User: A tyrosine on a helix stands out in this site on the archaeal CRISPR-associated exonuclease Cas4. How does my minibinder meet it?

The target sequence is: MIDVSDISQFLYCPRKIYFMKVLGIRMSKPKMEFGRDVHEEMYAKFKRRKSLKSYDILENVYLESERYHLKGFVDLILKSENEIIPVDIKFTRFDEIYYNWRMQIVAYAVLVEENFGIIVKRALIYNADKKEWREVEIFPEDRKMLKKIVESIEDIVANERIPPKTESKKCNYCEMQKIC

The starting binder is: QVIFEFDPDGNLFGAAEITLEELREFSPEFARQLLAVVEAQRGQFRSEESYERMRSLIKDYLARQ

Predicted starting complex, target first:
């Protein structure tokens, strides 16, 4: 099974999948830990605090999907009788929701809907750096694109084939730069 | 014809290909969202020409809807 984090890494650069999954090279980036104060501020910033009380809140939930060949931990799930909403917590100074982040959220959405039996229509991102909530609508086409992405990752791993270099501006921020 | 190709130079959708046939099946709402993503990530395209080609394909599709 593919980890949800592999989705964002692959879309950042397919060669990262080769380094991490075929060669076994670990990421060295510091792990973000969100303390009690971050969570309290997050909930305080939630629009219409009355509507938040209508949800059961599940935190750090491990899920798997055989259909999508995916596994991972979902930061939060907001659950009501008729709606289920995955929440992803990001620490970023950027306003835009980049495609690799979007598809990571779509991966959480399919994990949640498969395990809870309720179609996910939208997801939320909390930007802990900007202290802002963003909404992402989940389309049927997103699920189709997700399957194509998972198949591409599985192909790299199964065939142990090194993808071509990308040599883009993103490489300046890539943790794998020195070995690429 | 494939709209997005695997691009050694780090194209936005380089590892996930979208065909023209697939584009025609997209809802207008999804195509508008996709256009917004393409425009936000202009600097991640291989070239300005590649960016404009992708942007124009989606815009032309939306104009016919």
């Amino acid at each position: 099974m593919i980890d949800v984090s592999d989705i964002s890494q692959f879309l950042y650069c397919p060669r990262k999948i080769y380094f991490m999954k075929v060669l076994g090279i670990r990421m060295s980036k510091p792990k973000m830990e969100f303390g009690r104060d971050v969570h309290e501020e997050m909930y305080a910033k939630f629009k219409r605090r009355k509507s938040l009380k209508s949800y059961d809140i599940l935190e750090n939930v491990y899920l798997e999907s055989e259909r999508y060949h995916l596994k991972g931990f979902v930061d939060l799930i907001l659950k009501s009788e008729n709606e289920i909403i995955p929440v992803d917590i990001k620490f970023t100074r950027f306003d835009e929701i980049y495609y690799n982040w979007r598809m990571q959220i779509v991966a959480y959405a399919v994990l949640v809907e498969e395990n809870f039996g309720i179609i996910v229509k939208r997801a939320l991102i909390y930007n802990a750096d900007k202290k802002e909530w963003r909404e992402v609508e989940i389309f049927p086409e997103d699920r189709k694109m997700l399957k194509k992405i998972v198949e591409s990752i599985e192909d790299i791993v199964a065939n142990e084939r090194i993808p071509p270099k990308t040599e883009s501006k993103k490489c300046n921020y890539c943790e794998m730069q020195k070995i690429c | 014809q494939v709209i997005f190709e695997f691009d050694p130079d780090g194209n936005l959708f380089g590892a996930a290909e979208i065909t023209l046939e697939e584009l025609r099946e997209f809802s207008p709402e999804f195509a508008r969202q996709l256009l917004a993503v393409v425009e936000a990530q202009r600097g991640q395209f291989r070239s300005e020409e590649s960016y404009e080609r992708m942007r124009s394909l989606i815009k032309d599709y939306l104009a016919r809807q």

Expert: That tyrosine, target Y99, touches binder L12, F13 and V37. Binder loops also reach target F10, M145 and K148, while the second helix lies along target E96, Y98, R102, F139 and E141. All structures and binding effects described here are computed, with none measured.

User: What happens with the binder mutations E17D and Q41L?

Expert: They are expected to hurt badly. The backbone of loop residue E17 hydrogen-bonds to target K148, and Q41, in the second helix, to the backbone of target Y99. Leucine's side chain cannot make that bond, a possible cause, but the variant has no reliable placement. The start remains the working design.

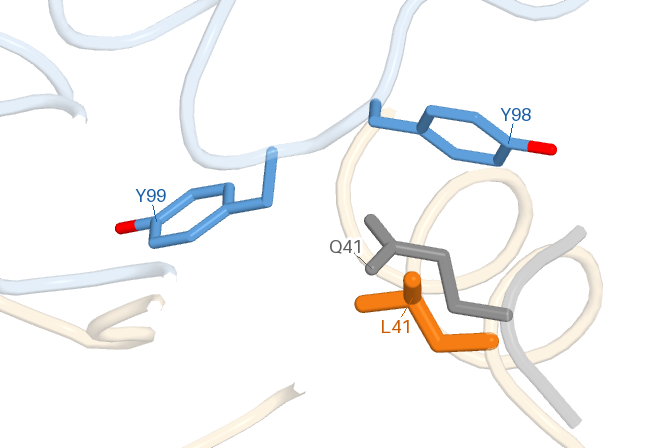
Q41L is laid onto the earlier pose, with the old side chain gray, the new one orange and target Y98 and Y99 blue. These views use one predicted model apiece and draw its polar contacts as dashes; the description keeps to bonds found in a majority of the models.

User: And I18L with E22M?

Expert: This is a far poorer predicted binder, so it is dropped. Loop residue I18 rests on target M145, and E22, in the first helix, forms a salt bridge with target K148. Methionine removes that charge pairing, which may be why no convincing complex emerges.

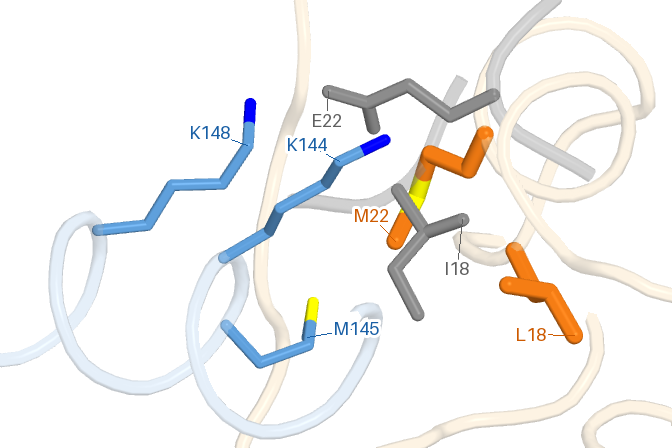
E22M and I18L appear with target K144, M145 and K148.

User: What about A15P and F26A, both in loops?

Expert: They are predicted to impair binding severely and are discarded. A15 touches target F10, and F26 lies against target E141. Proline restricts the backbone and alanine removes a broad ring; either could explain why the binder's position becomes uncertain.

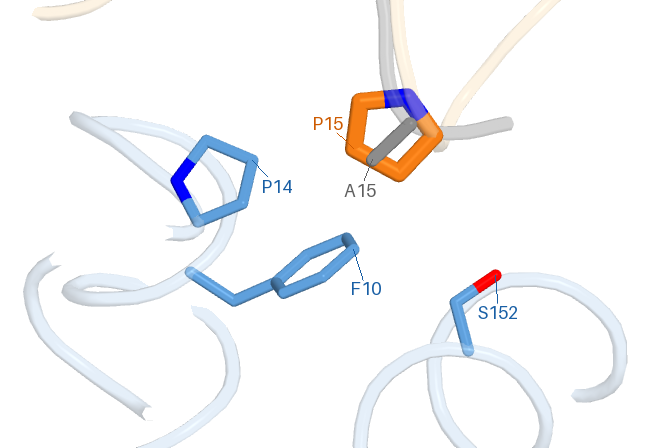
A15P is shown near target F10, P14 and S152.

User: How do F30Y and Q44D fare in the second helix?

Expert: The modelled interface improves greatly, and both enter the working design. Y30 keeps the ring contacts with target F139 and E141 and adds a hydrogen bond to target D142, whose carboxylate suits a hydroxyl donor. D44, like the glutamine, only grazes the target. The binder also shifts, bringing A15 onto target L11 and A16 onto target Y99, so the hydroxyl cannot take sole credit.

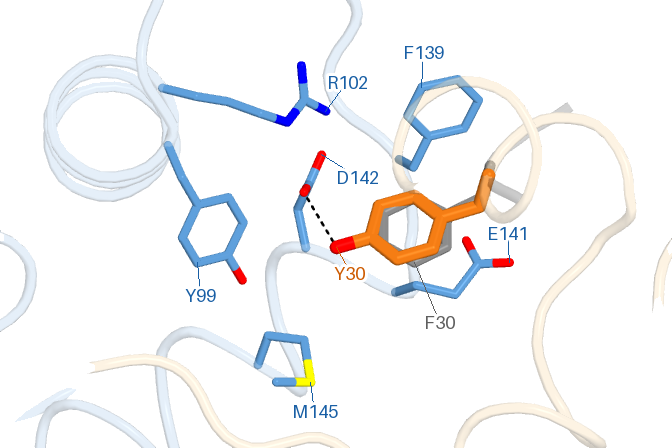
F30Y is drawn among target F139, E141, D142 and M145.

User: What do A15K and E29W do?

Expert: They are predicted to be very harmful, and neither stays. A15 now nestles among target F10, L11 and P14, while E29, in the second helix, touches target F139. Lysine probably fits that nonpolar patch poorly, though there is no dependable structure to confirm it.

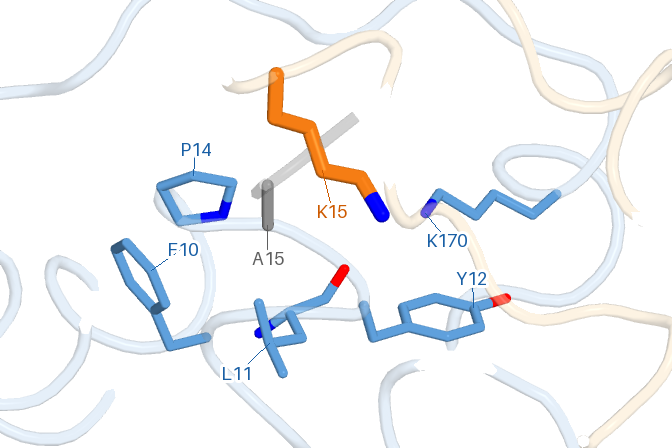
A15K is overlaid on the earlier pose beside target F10, L11 and P14.

User: Suppose the step is A15W with F26L?

Expert: The modelled interface deteriorates sharply, leaving the working design unchanged. No clear binding arrangement survives. Tryptophan may be too bulky beside target F10, L11 and P14, or leucine may substitute poorly for the ring against target E141.

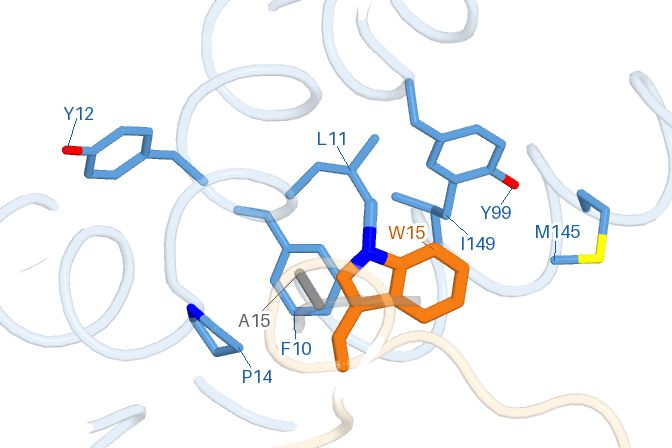
A15W appears with target F10, L11, P14 and Y99.

User: And F4K together with Y30P?

Expert: That pair is expected to hurt greatly and is set aside. Loop residue F4 has no lasting target contact, but Y30 engages target F139, E141 and D142. Proline removes its ring and hydroxyl and tends to break helices, plausibly explaining why the variant cannot be placed reliably.

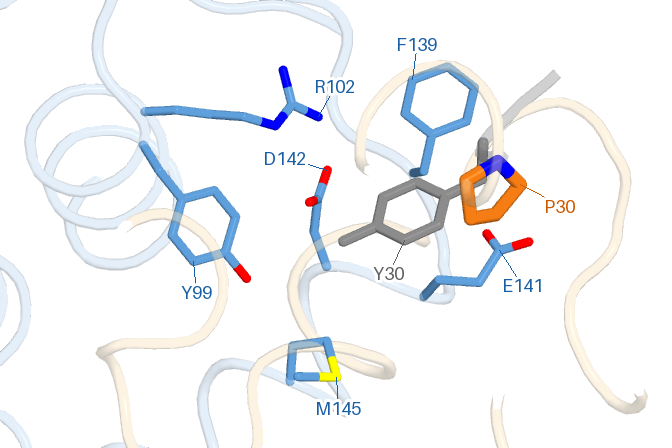
Y30P is laid onto the earlier pose near target F139, E141 and D142.

User: What about I3F and F4V in the opening loop?

Expert: The result is a poorer predicted binder, so neither is kept. The original residues have no steady hold on the target, and F3 merely brushes target L11. Binder A16 loses its contact with target Y99, suggesting an indirect effect on the loop.

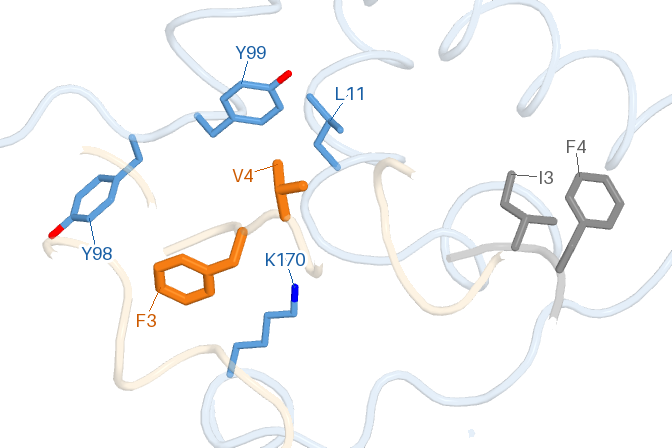
I3F and F4V are shown with target L11, Y98 and Y99, the old binder overlaid on the new pose.

User: How does Y30S with G43S turn out?

Expert: It is predicted to impair binding heavily and is rejected. Serine has a hydroxyl but probably cannot both cover target F139 and reach target D142. G43, later in the same helix, skims target S168 and K169. Without a trustworthy pose, the cause stays uncertain.

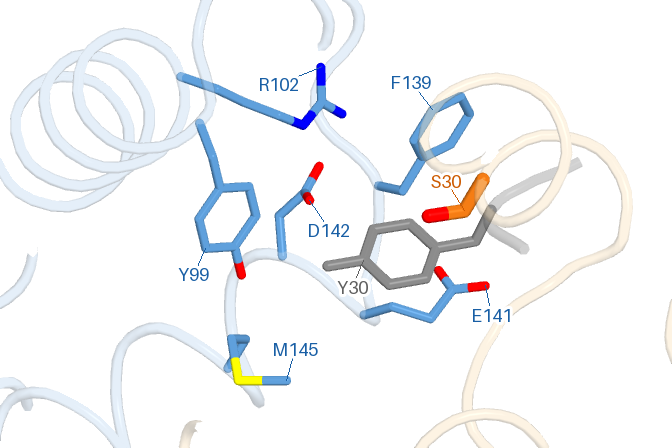
Y30S is drawn beside target F139, E141 and D142.

User: What follows from F13Y and D44N?

Expert: The modelled interface deteriorates greatly, and both are dropped. Loop residue F13 has no steady contact in the working design, whereas Y13 reaches target P14 and P164. N44 grazes target T166 instead of S168 and K170. The binder shifts, pulling A15 off target L11 and P14 and A16 off target Y99, losses that may outweigh the gains.

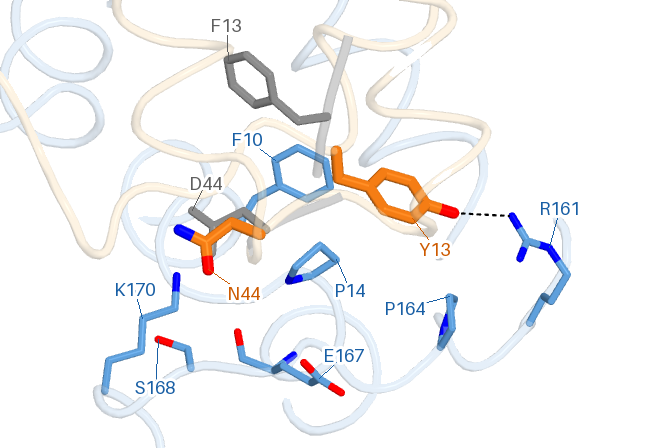
F13Y and D44N appear with target P14, P164 and S168, the old binder laid onto the new pose.

User: And V37R with R46L?

Expert: They make a much poorer predicted binder and are not retained. In the second helix, R37 still touches target Y99 but brings positive charge close to target R102, probably repelling it. Loop residue L46 settles against target P164 and T166, where arginine made only light contact nearby, yet the shifted binder loses contacts with target L11, Y99 and F139 elsewhere.

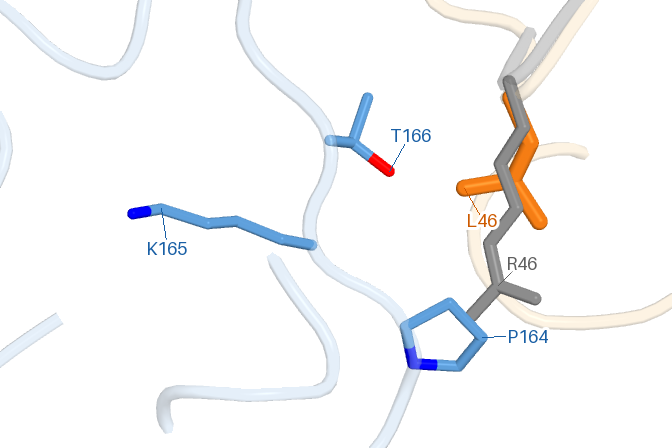
R46L is shown by target P164, K165 and T166, with the old binder placed on the new pose.

User: What about the neighbors A15G and A16V?

Expert: These are expected to help, and both join the working design. G15 gives up the contacts with target F10, L11 and P14, while position 16 moves from target Y99 to K148 and I149, whose hydrocarbon portions suit valine. In the shifted pose, binder N11 and D44 gain backbone hydrogen bonds to target K170 and S168, respectively, which may also contribute.

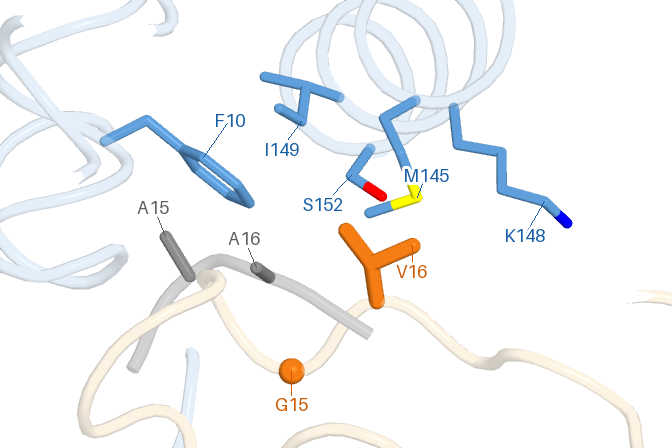
A16V and A15G appear near target F10, K148 and I149, with the old binder overlaid on the new pose.

User: How about I18V and R46A?

Expert: This step is predicted to improve binding and is carried forward. V18 keeps target M145 but leaves K148, and A46 gives up hydrogen bonds to the backbone of target K165 and T166. Binder V16 gains target F10, perhaps reflecting a better-seated loop, but the contacts do not fully explain the result.

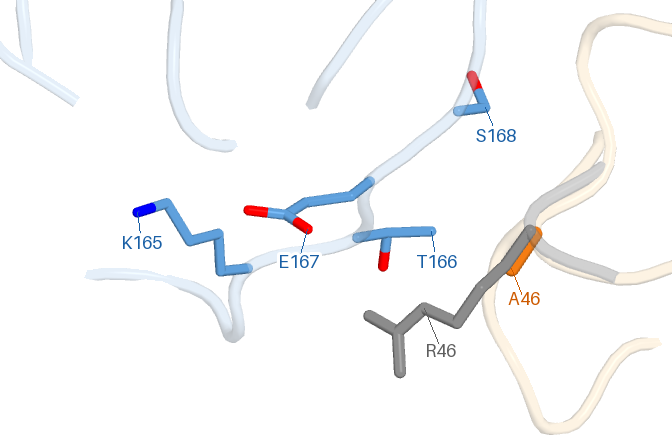
R46A is drawn with target K165, T166, E167 and S168.

User: What do G14M and A40V bring?

Expert: They are predicted to be harmful, so the working design stands. Loop residue G14 skims target F10, L11 and P14, whereas M14 lies on target Y99. In the second helix, V40 adds target Y98 to alanine's contact with E96. However, binder L12 loses target Y99 and V16 loses target F10, suggesting a disturbed loop.

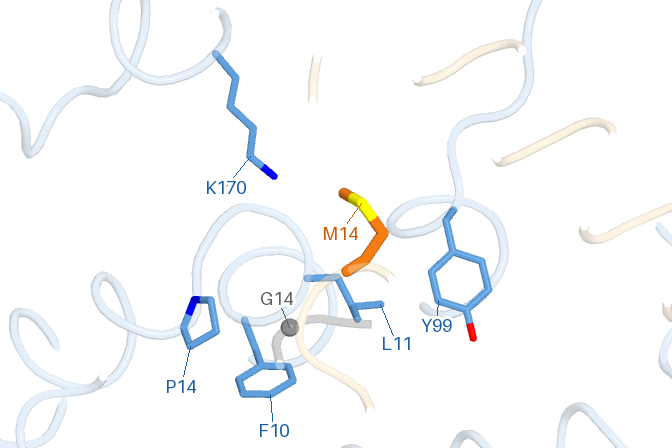
G14M appears among target F10, L11, P14 and Y99.

User: And if A40V is paired with L12Q?

Expert: That is expected to hurt severely, and neither is adopted. V40 again reaches target Y98, but Q12 loses leucine's hold on target Y99, plausibly because a polar amide suits the ring less well. The binder also shifts, separating V16 from target F10 and K148.

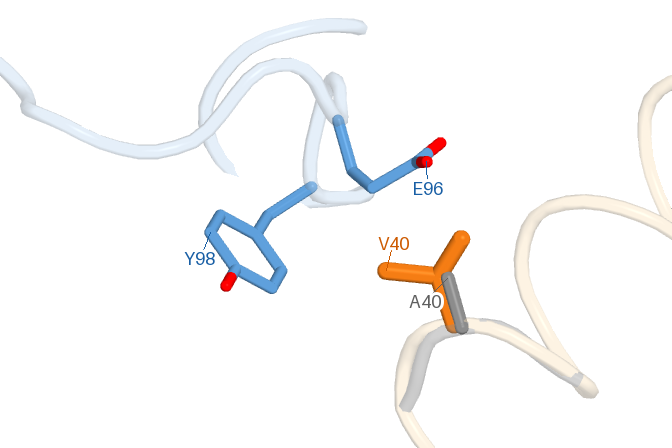
A40V is shown beside target E96 and Y98.

User: What happens with F26K and E29L?

Expert: The variant is a far poorer predicted binder and is discarded. F26 and E29 lie against target E141 and F139, respectively. Lysine near an acid and leucine near a ring sound compatible, yet no credible complex results. The shape of F26 may matter more than charge pairing.

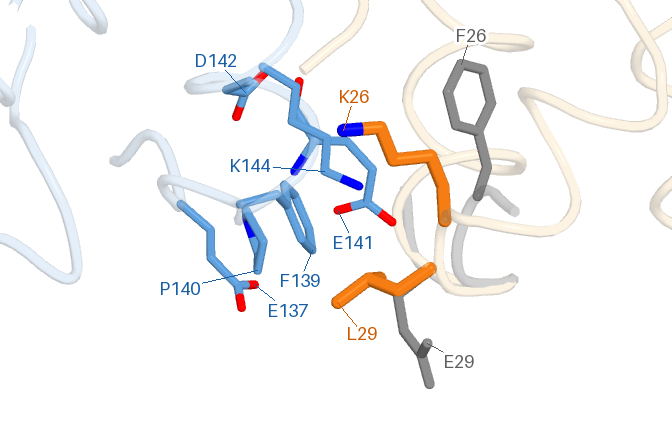
E29L and F26K are laid onto the earlier pose by target F139, E141 and K144.

User: How do A36K and V37D fare?

Expert: They are predicted to be helpful, and the working design takes both. Position 36, in the second helix, has no steady target contact before or after. D37 stays against target Y99 and forms a salt bridge with target R102, which loses its hydrogen bond to binder Q33. Y30 also regains its bond to target D142. Charge pairing is a likely explanation, consistent with the earlier arginine result.

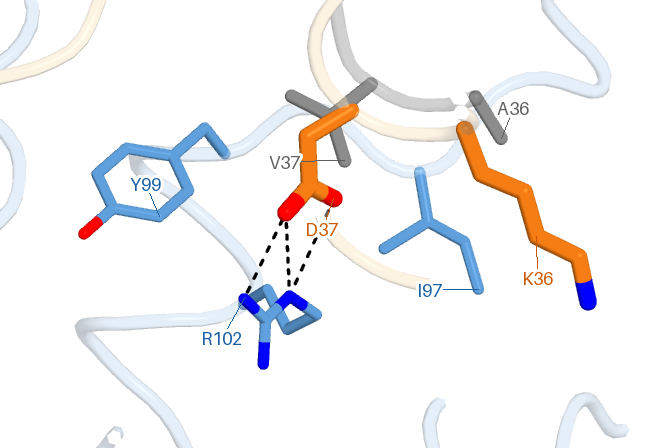
V37D and A36K appear with target I97, Y99 and R102.

User: What do G14M and A40V do on this background?

Expert: The modelled interface deteriorates, and they are left out. V40 adds target Y98 as before, but M14 trades glycine's light contacts for no stable partner. Although binder E25 gains a salt bridge with target K144, the shifted loop loses its contacts from L12, F13 and V16 to target Y99, M145 and F10, respectively, which probably costs more.

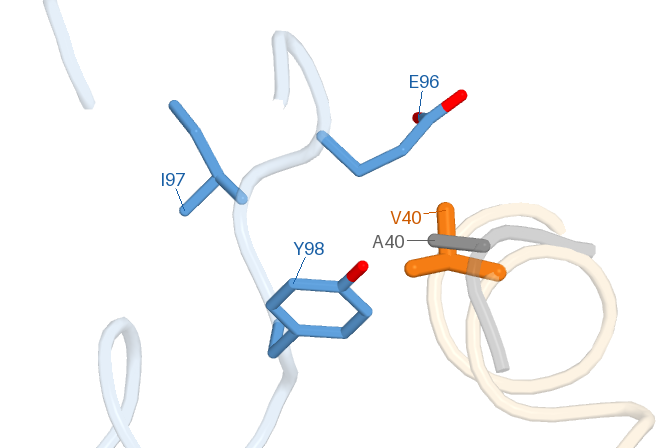
A40V is drawn near target E96, I97 and Y98.

User: Which design comes out best overall?

Expert: It carries A15G, A16V, I18V, F30Y, A36K, V37D, Q44D and R46A. It is a far better predicted binder than the start, with a confidently modelled interface.

Its sequence is: QVIFEFDPDGNLFGGVEVTLEELREFSPEYARQLLKDVEAQRGDFASEESYERMRSLIKDYLARQ

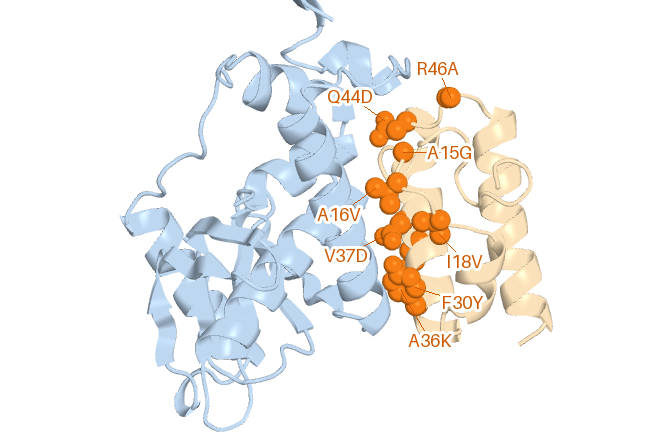
The final complex shows the target pale blue, the binder pale orange and side chains that differ from the start as orange spheres.

User: So what does this target want from a binder?

Expert: The predictions favor a nonpolar binder loop, with L12 and F13 on target Y99, V16 against target F10, K148 and I149, and V18 on target M145. Along the second helix, they favor tyrosine at 30 to cover target F139 and bond with D142, an acid at 37 facing target R102, and glutamine at 41 bonding to the backbone of target Y99. They also favor keeping acidic E22 opposite target K148 and aromatic F26 against target E141.

They disfavor proline, lysine or tryptophan at binder position 15, methionine at 14, a polar residue at 12, loss of the rings at 26 or 30, and positive charge at 37. Valine at 40 adds contact yet appears only in poorer predicted binders. Because mutations come in pairs throughout, each single-position preference remains an inference.